# Nanobody design against an Actinomycetota VOC domain-containing protein

Target sequence: MTVQHVLAVVPVSDLENAREWYSRLFDRDPDNNPMPTLVEWQVLAGAWVQVFVDPERAGYAQVNLAVDDLDAAVADVAGRGVEVGETADANKGVRLAPIADPDGNVITLIGGFRPVYDEGR

Starting nanobody, numbered sequentially like the target: QVQLVESGGGLVQAGGSLRLSCAASGFSVRYYRMAWYRQAPGKEREWVAAIKVNGDITKYADSVKGRFTISRDNAKNTVYLQMNSLKPEDTAVYYCYVYGIDDYWGQGTQVTVSA

Co-folded model of the target and the binder:
């Protein structure tokens, strides 16, 4: 199996409300609208966030987005009218800024993420 | 700094009730899955109950199902464990836990159930 893309599915109750909200989060319109019930953004090469109408599952998704400068990212997102929760300090310098969409799906901005951590530290 | 402070433990007779509280600081309980664990003397820490981020979805260990209820109050940043029909085997130190930040444990609160 050779994976070409990773797509995170975020179930929502209302496409137009969610489209508007995620366009503020990402500061741009969706990159694709492949179905009447689905819009999507490419957040980096090979990685996508799909916003899909599924009222029974709306609000149950959690997606983490690791960013270079968490404080700047939080300020940018808040400046676009998106409420950002209190930043939590995890061990080893990782920081977590959670965001709830209108259905209660949680998008967490992560600062200090590393692909490799020291053993036992 | 993440902190979890458990309270509300005490001595109670079998069949009695207690309500435990977990005051959280350094994060908002609204955004995280929360749980209660307990540890009896000489035993490993065991999971008791959990509450999911969205809605009132709760899960319980079989040994407490129907007797214990986990809940949260986001405005007070507090998680609760209502314990009813207590048995001597419920005697333990009870710990609140948050998932998705790091492996942090508070001091816990002692619950002692006498026969």
């Amino acid at each position: 199996m050779t994976v070409q893309h990773v797509l995170a599915v975020v179930p929502v109750s209302d496409l137009e409300n969610a489209r508007e909200w995620y366009s503020r989060l990402f500061d741009r319109d969706p990159d694709n609208n492949p179905m009447p019930t689905l819009v999507e953004w490419q957040v980096l090469a090979g990685a996508w966030v799909q916003v899909f109408v599924d009222p029974e599952r709306a609000g149950y998704a959690q997606v983490n987005l690791a960013v270079d400068d968490l404080d700047a990212a939080v300020a940018d997102v808040a400046g676009r009218g998106v409420e950002v929760g209190e930043t939590a300090d995890a061990n080893k310098g990782v920081r977590l800024a959670p965001i709830a969409d209108p259905d209660g799906n949680v998008i967490t901005l992560i600062g200090g993420f590393r692909p490799v951590y020291d053993e036992g530290r | 700094q993440v902190q979890l402070v458990e309270s509300g433990g005490g001595l109670v007779q079998a069949g009695g009730s207690l309500r435990l509280s977990c005051a959280a600081s350094g994060f908002s309980v609204r955004y995280y899955r929360m749980a209660w664990y307990r540890q009896a003397p000489g035993k490993e820490r065991e999971w008791v109950a959990a509450i999911k981020v969205n809605g009132d979805i709760t899960k319980y260990a079989d040994s407490v199902k129907g007797r214990f209820t986990i809940s949260r109050d986001n405005a007070k940043n507090t998680v609760y464990l209502q314990m009813n029909s207590l048995k001597p085997e419920d005697t333990a130190v009870y710990y609140c836990y948050v998932y998705g930040i790091d492996d942090y444990w508070g001091q816990g609160t002692q619950v002692t159930v006498s026969a």

All structures and effects of mutations described here were computed, not measured.

## 1. V53->W + Y104->F

The binder's V53, in CDR2, rested on target V106, while Y104, in CDR3, had no steady contact. With V53->W + Y104->F, the binder was expected to bind more tightly, and this became the current lead.

W53 kept target V106, reached Y60 and Q62, and hydrogen-bonded to the backbone at G59 and G104. Binder F104 settled against target A90 and N91. Either ring may have helped by covering more surface.

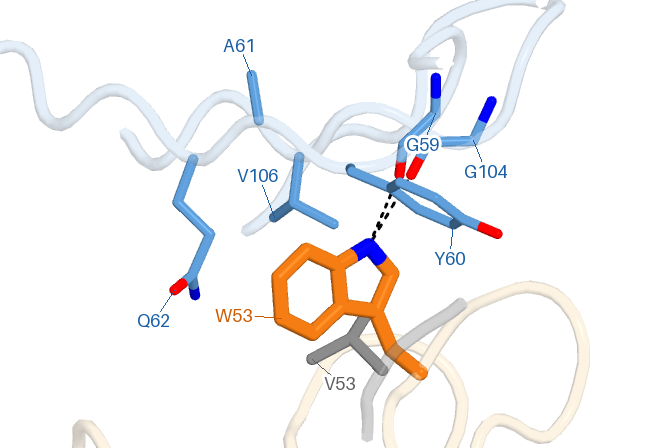
V53->W beside target G59, Y60, Q62 and V106, with the old side chain gray, the new one orange and target residues blue. Each close-up shows one of several predicted models, with close polar atoms joined by dashes; the text follows the consensus of the predictions, so the two can differ.

## 2. F27->L + G100->L + I101->W

In CDR1, F27 grazed target E86 and A88. In CDR3, G100 grazed target L96, and I101 lay against A88, A90 and L96. Applied together, the three mutations yielded a looser predicted binder and were dropped.

No reliable pose emerged, so the contacts could not explain the loss.

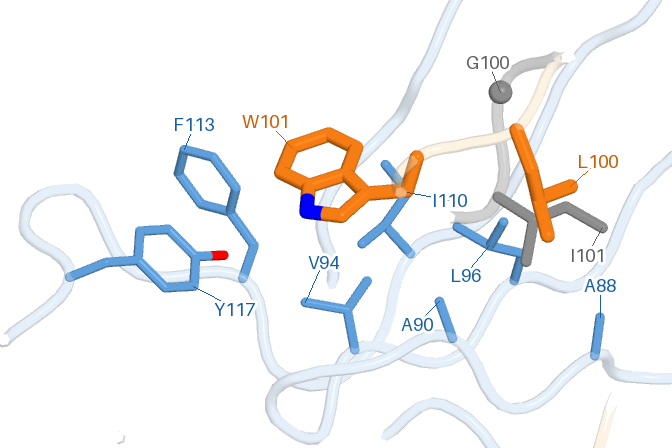
I101->W and G100->L near target A90, V94, L96 and Y117.

## 3. G100->L + I101->W

This step changed only the two CDR3 residues facing target L96. Predicted affinity turned out about unchanged, and the current lead stayed.

L100 pressed on target L96, while W101 reached V94, I110 and F113 and hydrogen-bonded to Y117. Binder D102 lost its bond to the target's N91 backbone, perhaps offsetting the added hydrophobic packing. By comparison, F27->L appeared to have been the liability in step 2.

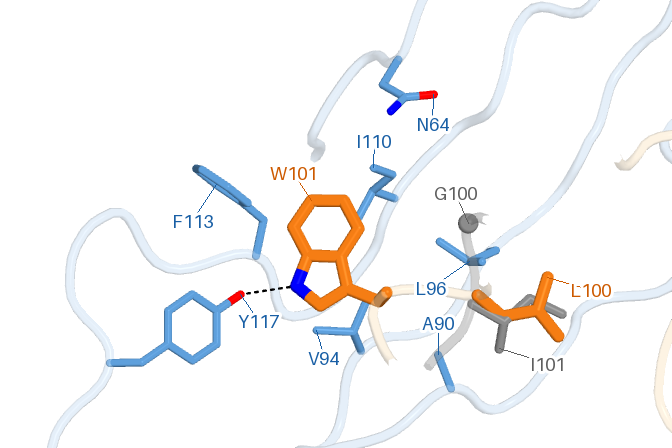
I101->W and G100->L near target L96, I110 and Y117, with the old binder laid onto the new pose.

## 4. Y31->G + W53->V + G55->P

The binder's Y31, in CDR1, covered target G85, P98, I99 and A100. W53 spanned the patch around target Q62, and G55 had no steady partner. Introduced together, the mutations gave a severely compromised predicted affinity and were discarded.

The pose was uncertain. Removing two large aromatic contacts was a plausible cause, though the proline's share could not be separated.

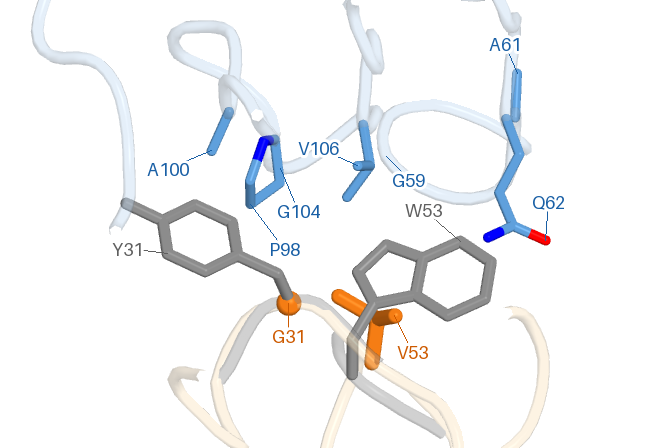
W53->V and Y31->G, laid onto the earlier pose, near target Q62, P98, A100 and V106.

## 5. D56->T + I101->W

D56, in CDR2, had no steady contact, and I101 sat on target A88, A90 and L96. When both mutations were applied, predicted binding went down sharply, so neither was kept.

No trustworthy pose was found. Unlike in step 3, the tryptophan had glycine beside it at 100, and it may have needed leucine there to settle.

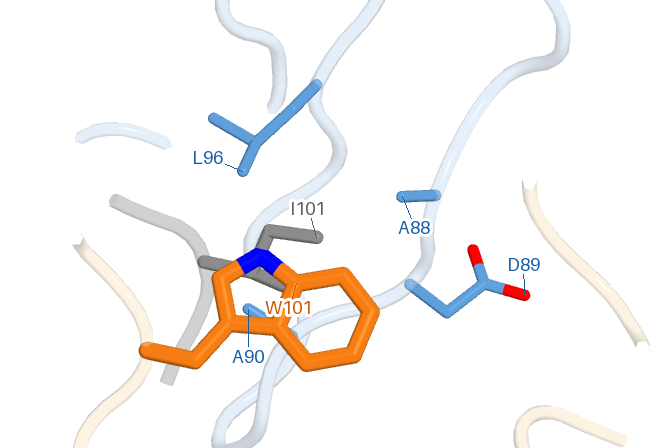
I101->W, laid onto the earlier pose, near target A88, D89, A90 and L96.

## 6. I57->M + I101->W

The binder's I57, in CDR2, leaned on target Y60, and I101 still occupied the A88, A90 and L96 patch. With this pair, the binder was expected to bind far less tightly, and the current lead stood.

The pose was again unreliable. Two such losses with different partners cast suspicion on W101 without L100.

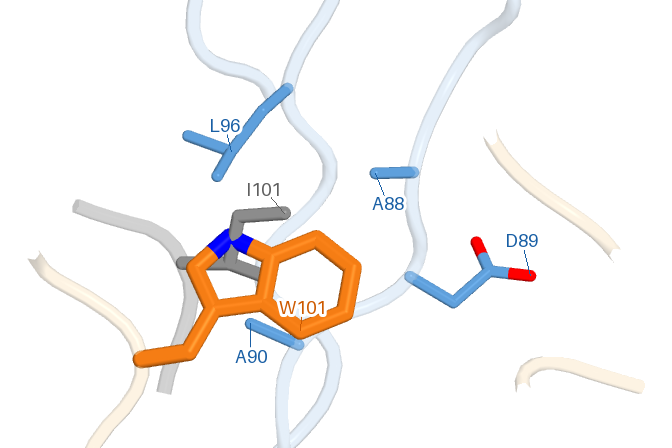
I101->W, laid onto the earlier pose, beside target A88, A90 and L96.

## 7. R30->F + I57->M + D102->N

R30, in CDR1, formed a salt bridge with target E83, and I57 touched target Y60. D102, in CDR3, lay against target A90 and hydrogen-bonded to N91. The mutations yielded a binder predicted to be roughly equivalent to the current lead, and were not adopted.

M57 kept target Y60, but F30 only brushed A100, N102 only brushed N91, and binder F104 left A90. The lost polar contacts were apparently dispensable here, or were offset in some unseen way.

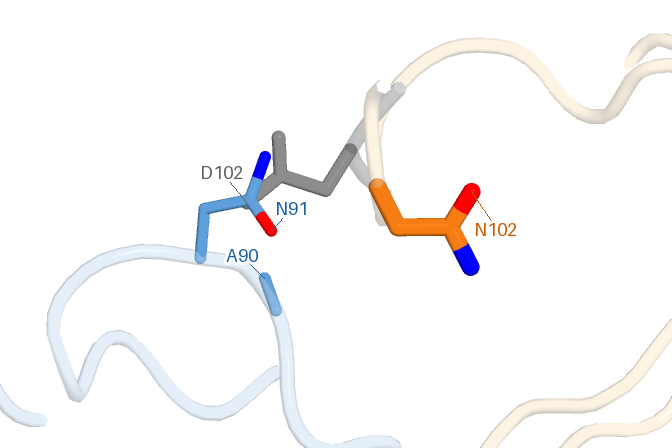
D102->N beside target A90 and N91.

## 8. K52->Q + G100->L + I101->W

K52, in CDR2, had no steady contact, while G100 and I101 faced target L96 as before. Predicted affinity following these mutations turned out higher, and all three entered the current lead.

The contacts repeated step 3: L100 on target L96, W101 against V94, I110 and F113 and bonded to Y117, and one D102 bond lost. The only difference in sequence was Q52, which had no steady contact either. Removing the positive charge may have acted indirectly.

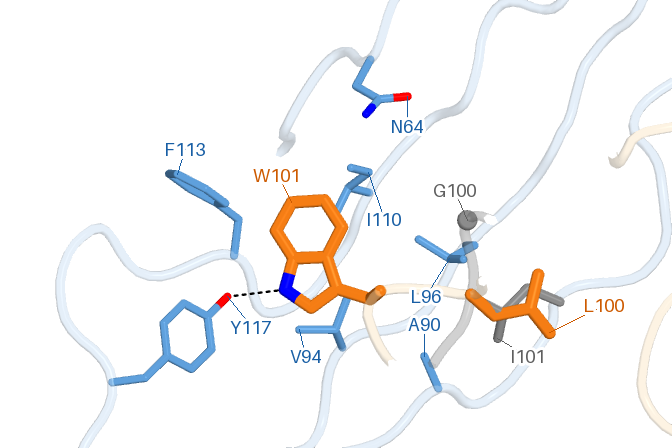
I101->W and G100->L near target V94, L96, I110, F113 and Y117.

## 9. F27->L + R33->E

In CDR1, F27 skimmed target E86 and A88, and R33 had no steady partner. Introduced into the binder, the pair gave an improved predicted affinity and was carried forward.

Neither position gained contacts. Elsewhere, binder Y31 picked up target I99 and V106 and L100 reached A90, while D102 lost a hydrogen bond to N91. Since L27 had seemed harmful in step 2, either its effect depended on context or the charge reversal at 33 drove the gain.

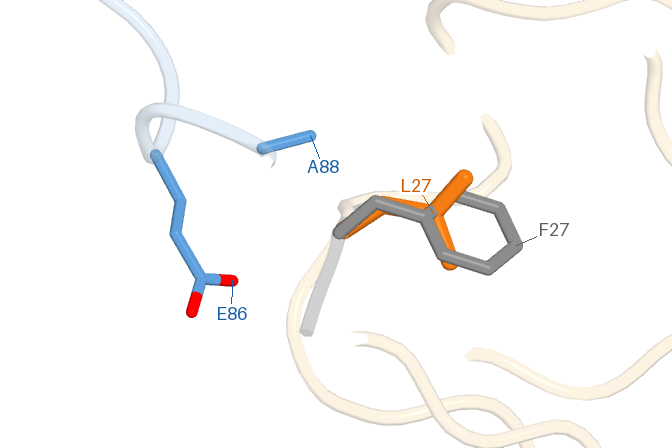
F27->L beside target E86 and A88.

## 10. N54->L + D56->E + F104->Y

In CDR2, N54 rested on target Y60 and D56 grazed it. Binder F104 lay against target N91. When these mutations were applied, predicted binding went down, and they were set aside.

L54 spread over target G59, Y60 and G104, but E56 had no steady contact, Y104 only grazed N91, and binder Y31 lost V106. The added hydroxyl at 104 may have disfavored close packing, though no mutation was isolated.

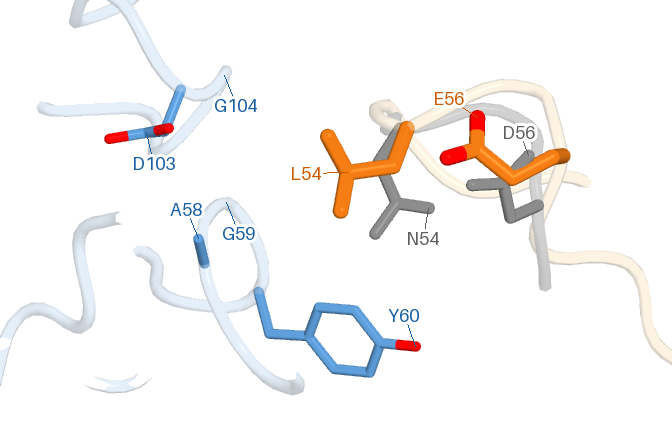
N54->L and D56->E near target G59, Y60 and G104.

## 11. W53->R + D102->N

W53 covered target Y60, Q62 and V106 and bonded to the G59 backbone. D102 touched target N91 and bonded to it through its own backbone. With both replaced, the binder was expected to bind far less tightly, and the variant was dropped.

R53 hydrogen-bonded to the target backbone at G59, A61 and G104 but lost Y60. N102 bonded to target N91, while binder L100 lost A90 and its backbone pairing with N91, and Y31 lost V106. Because N102 had been tolerated in step 7, the likelier cause was that arginine's hydrogen bonds could not replace the indole's broad face.

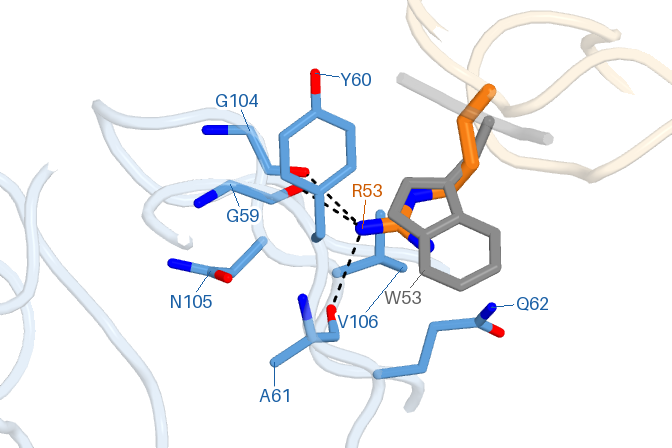
W53->R near target G59, Y60, A61, Q62 and V106.

## 12. G55->P + D56->T + Y99->D

D56 grazed target Y60, while G55 and the CDR3 residue Y99 had no steady contacts. Applied together, the mutations yielded a tighter predicted binder, which became the current lead.

None of the new residues held a contact, and binder W101 lost target F113, so the contacts did not explain the gain. Proline may have stiffened CDR2 in a useful shape. P55 and T56 were evidently acceptable here despite steps 4 and 5.

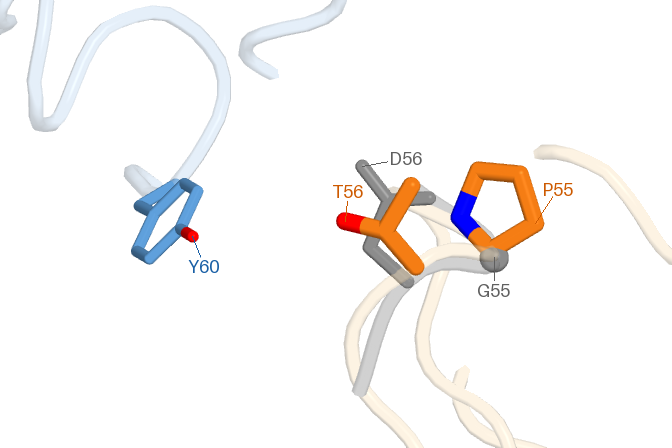
D56->T and G55->P near target Y60.

## 13. G26->E + I57->D

G26, in CDR1, skimmed target E86 through D89, and I57 leaned on target Y60. Predicted affinity following the pair turned out lower, and the current lead stayed.

E26 remained marginal and D57 let go of target Y60. Binder D102 gained a salt bridge with target K92 and W101 regained F113, but L100 lost L96, W101 lost N91 and F104 lost A90. Placing acids beside the target's acidic E86 and aromatic Y60 probably suited neither spot.

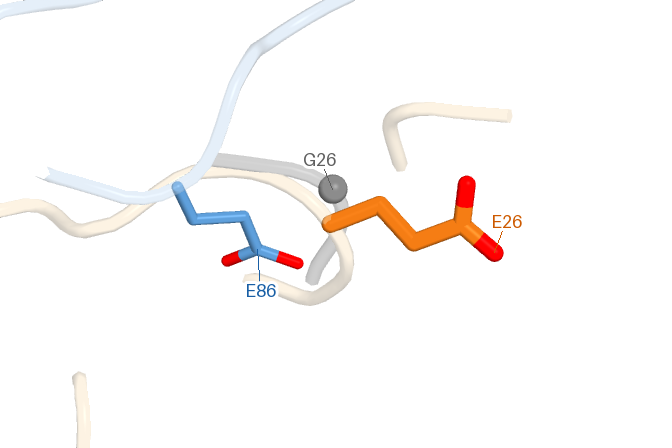
G26->E beside target E86.

## 14. G26->Y + Y32->W + N54->M

All three binder residues made only light contact: G26 with target E86 through D89, Y32 with A88, L96 and P98, and N54 with A58 through Y60. The mutations gave a severely compromised predicted affinity and were discarded.

Without a reliable pose, crowding by the larger side chains was only a guess.

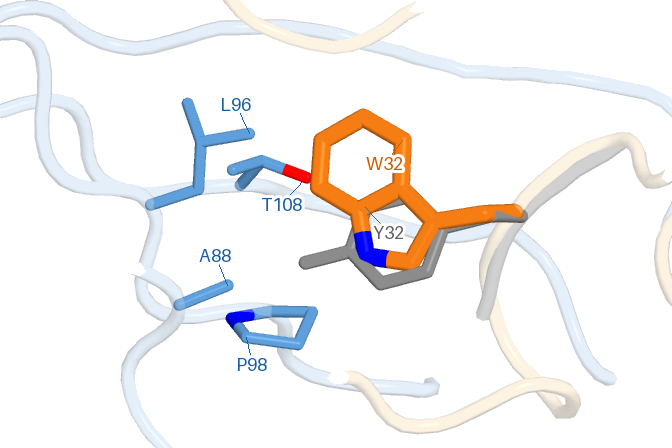
Y32->W, laid onto the earlier pose, near target A88, L96, P98 and T108.

## 15. W53->V + I57->L + W101->G

W53 and I57 shared target Y60, with W53 also covering A61, Q62 and V106. W101 lay among target N91, V94, L96, I110 and Y117. When the three were mutated, predicted binding fell steeply, and none was kept.

L57 still met target Y60, but V53 held only V106 and G101 had no steady contact. Binder L100 lost target A90 and its bonds to N91, though D102 gained one. Vacating both tryptophan sites probably accounted for the fall.

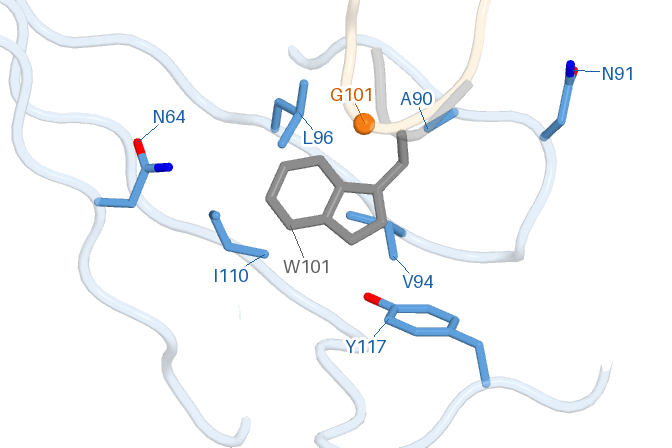
W101->G near target N91, V94, L96, I110 and Y117.

## 16. L27->G + Y32->L + L100->I

L27 grazed target E86 and A88, and Y32 grazed A88, L96 and P98. L100 sat on target A90 and L96, with its backbone bonded to N91. With these mutations, the binder was expected to bind far less tightly, and the current lead stood.

The pose was uncertain. Isoleucine's branch near the backbone may have disturbed the N91 pairing, or the smaller residues may have loosened CDR1.

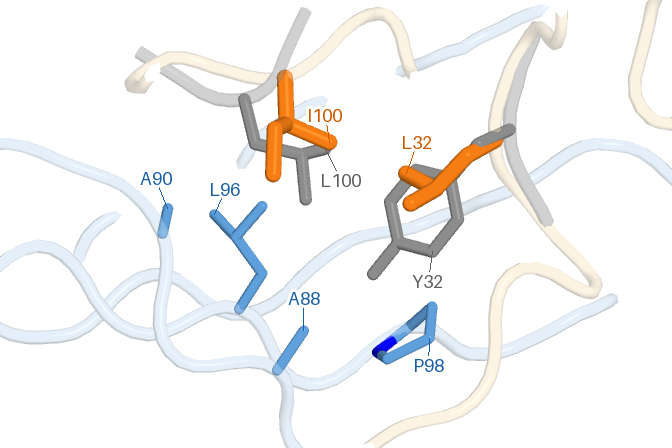
L100->I and Y32->L, laid onto the earlier pose, near target A90, L96 and P98.

## 17. N54->I + T56->E

N54 brushed target A58, G59 and Y60, while T56 had no steady partner. The pair yielded a much looser predicted binder and was dropped.

No dependable pose emerged. Every hydrophobic replacement of N54 had accompanied a loss, hinting that this turn preferred asparagine, although E56 was also present in two of those variants.

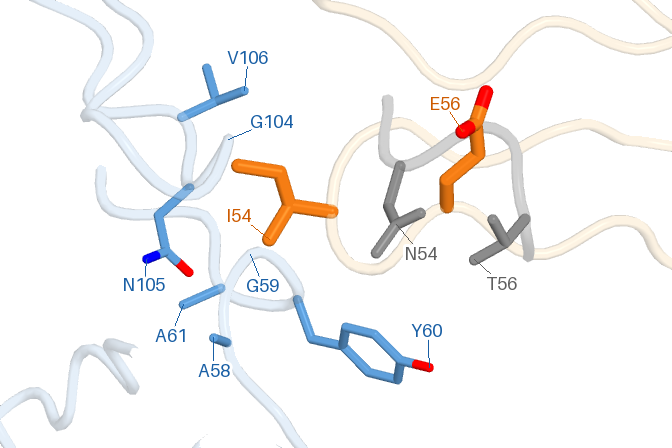
N54->I and T56->E, laid onto the earlier pose, near target A58, G59 and Y60.

## 18. L27->F + W53->V + F104->Y

L27 skimmed target E86 and A88, W53 covered the Y60 to Q62 patch and V106, and F104 lay on A90 and N91. Predicted affinity after restoring the three starting residues turned out far lower, so the current lead stayed.

F27 remained peripheral, and V53 only brushed target Q62, G104 and V106. Binder Y104 and D102 gained bonds to target N91 and W101 reached F113, but L100 lost A90 and its N91 bonds. Losing W53 was again the likeliest cause.

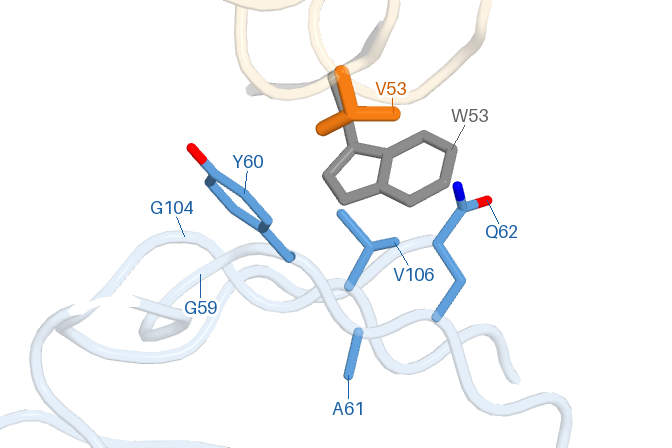
W53->V near target Y60, Q62, G104 and V106.

## 19. L27->K + W53->F + D102->Y

L27 lay lightly on target E86 and A88, W53 combined broad packing with a bond to the G59 backbone, and D102 engaged N91. The mutations gave a severely compromised predicted affinity and were not kept.

The pose was unreliable. Phenylalanine lacks the indole NH that could donate a hydrogen bond, but either other mutation might also have been responsible.

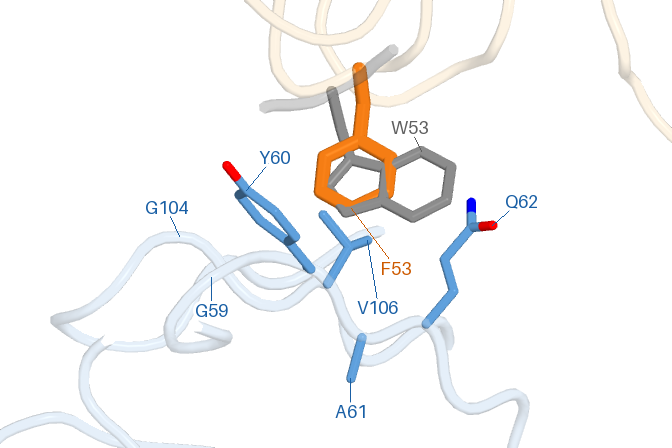
W53->F, laid onto the earlier pose, near target G59, Y60, Q62 and V106.

## The best design

The design from step 12 was best overall, with a confidently modelled interface and far tighter predicted binding than the start. It carried F27->L + R33->E + K52->Q + V53->W + G55->P + D56->T + Y99->D + G100->L + I101->W + Y104->F.

Final sequence: QVQLVESGGGLVQAGGSLRLSCAASGLSVRYYEMAWYRQAPGKEREWVAAIQWNPTITKYADSVKGRFTISRDNAKNTVYLQMNSLKPEDTAVYYCYVDLWDDFWGQGTQVTVSA

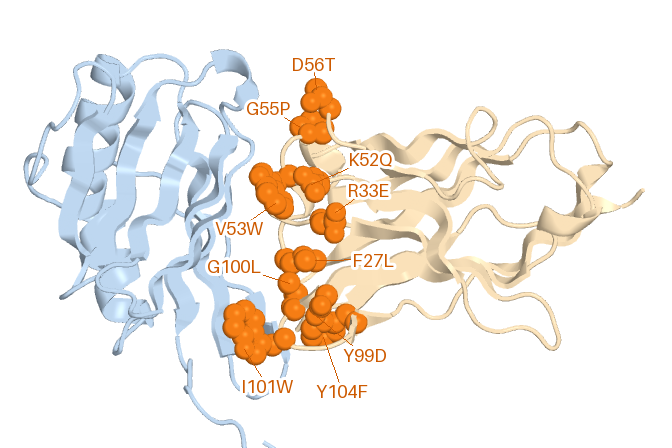
The final complex, with the target pale blue, the binder pale orange and side chains that differ from the start as orange spheres.

## What the target wants

The predictions favored three areas of contact. In CDR2, tryptophan at 53 covered target Y60, A61, Q62 and V106 and bonded to the G59 backbone, with a hydrophobic residue at 57 supporting it on Y60. In CDR1, Y31 lay across target G85 and P98 through A100. In CDR3, L100 and W101 were favored as a pair, covering target A90, V94, L96, I110 and Y117. The backbone at binder 100, 102 and 103 hydrogen-bonded to target N91, with F104 packed alongside.

The predictions disfavored variants that replaced W53, removed the rings at 31 or 101, introduced W101 without L100, or put an acid at 57 or a hydrophobic residue at 54, though all these came with other mutations. New hydrogen bonds or a salt bridge did not rescue variants that lost packing. Positions without steady contacts also mattered: glutamine was favored over lysine at 52, and E33, P55, T56 and D99 all accompanied predicted gains.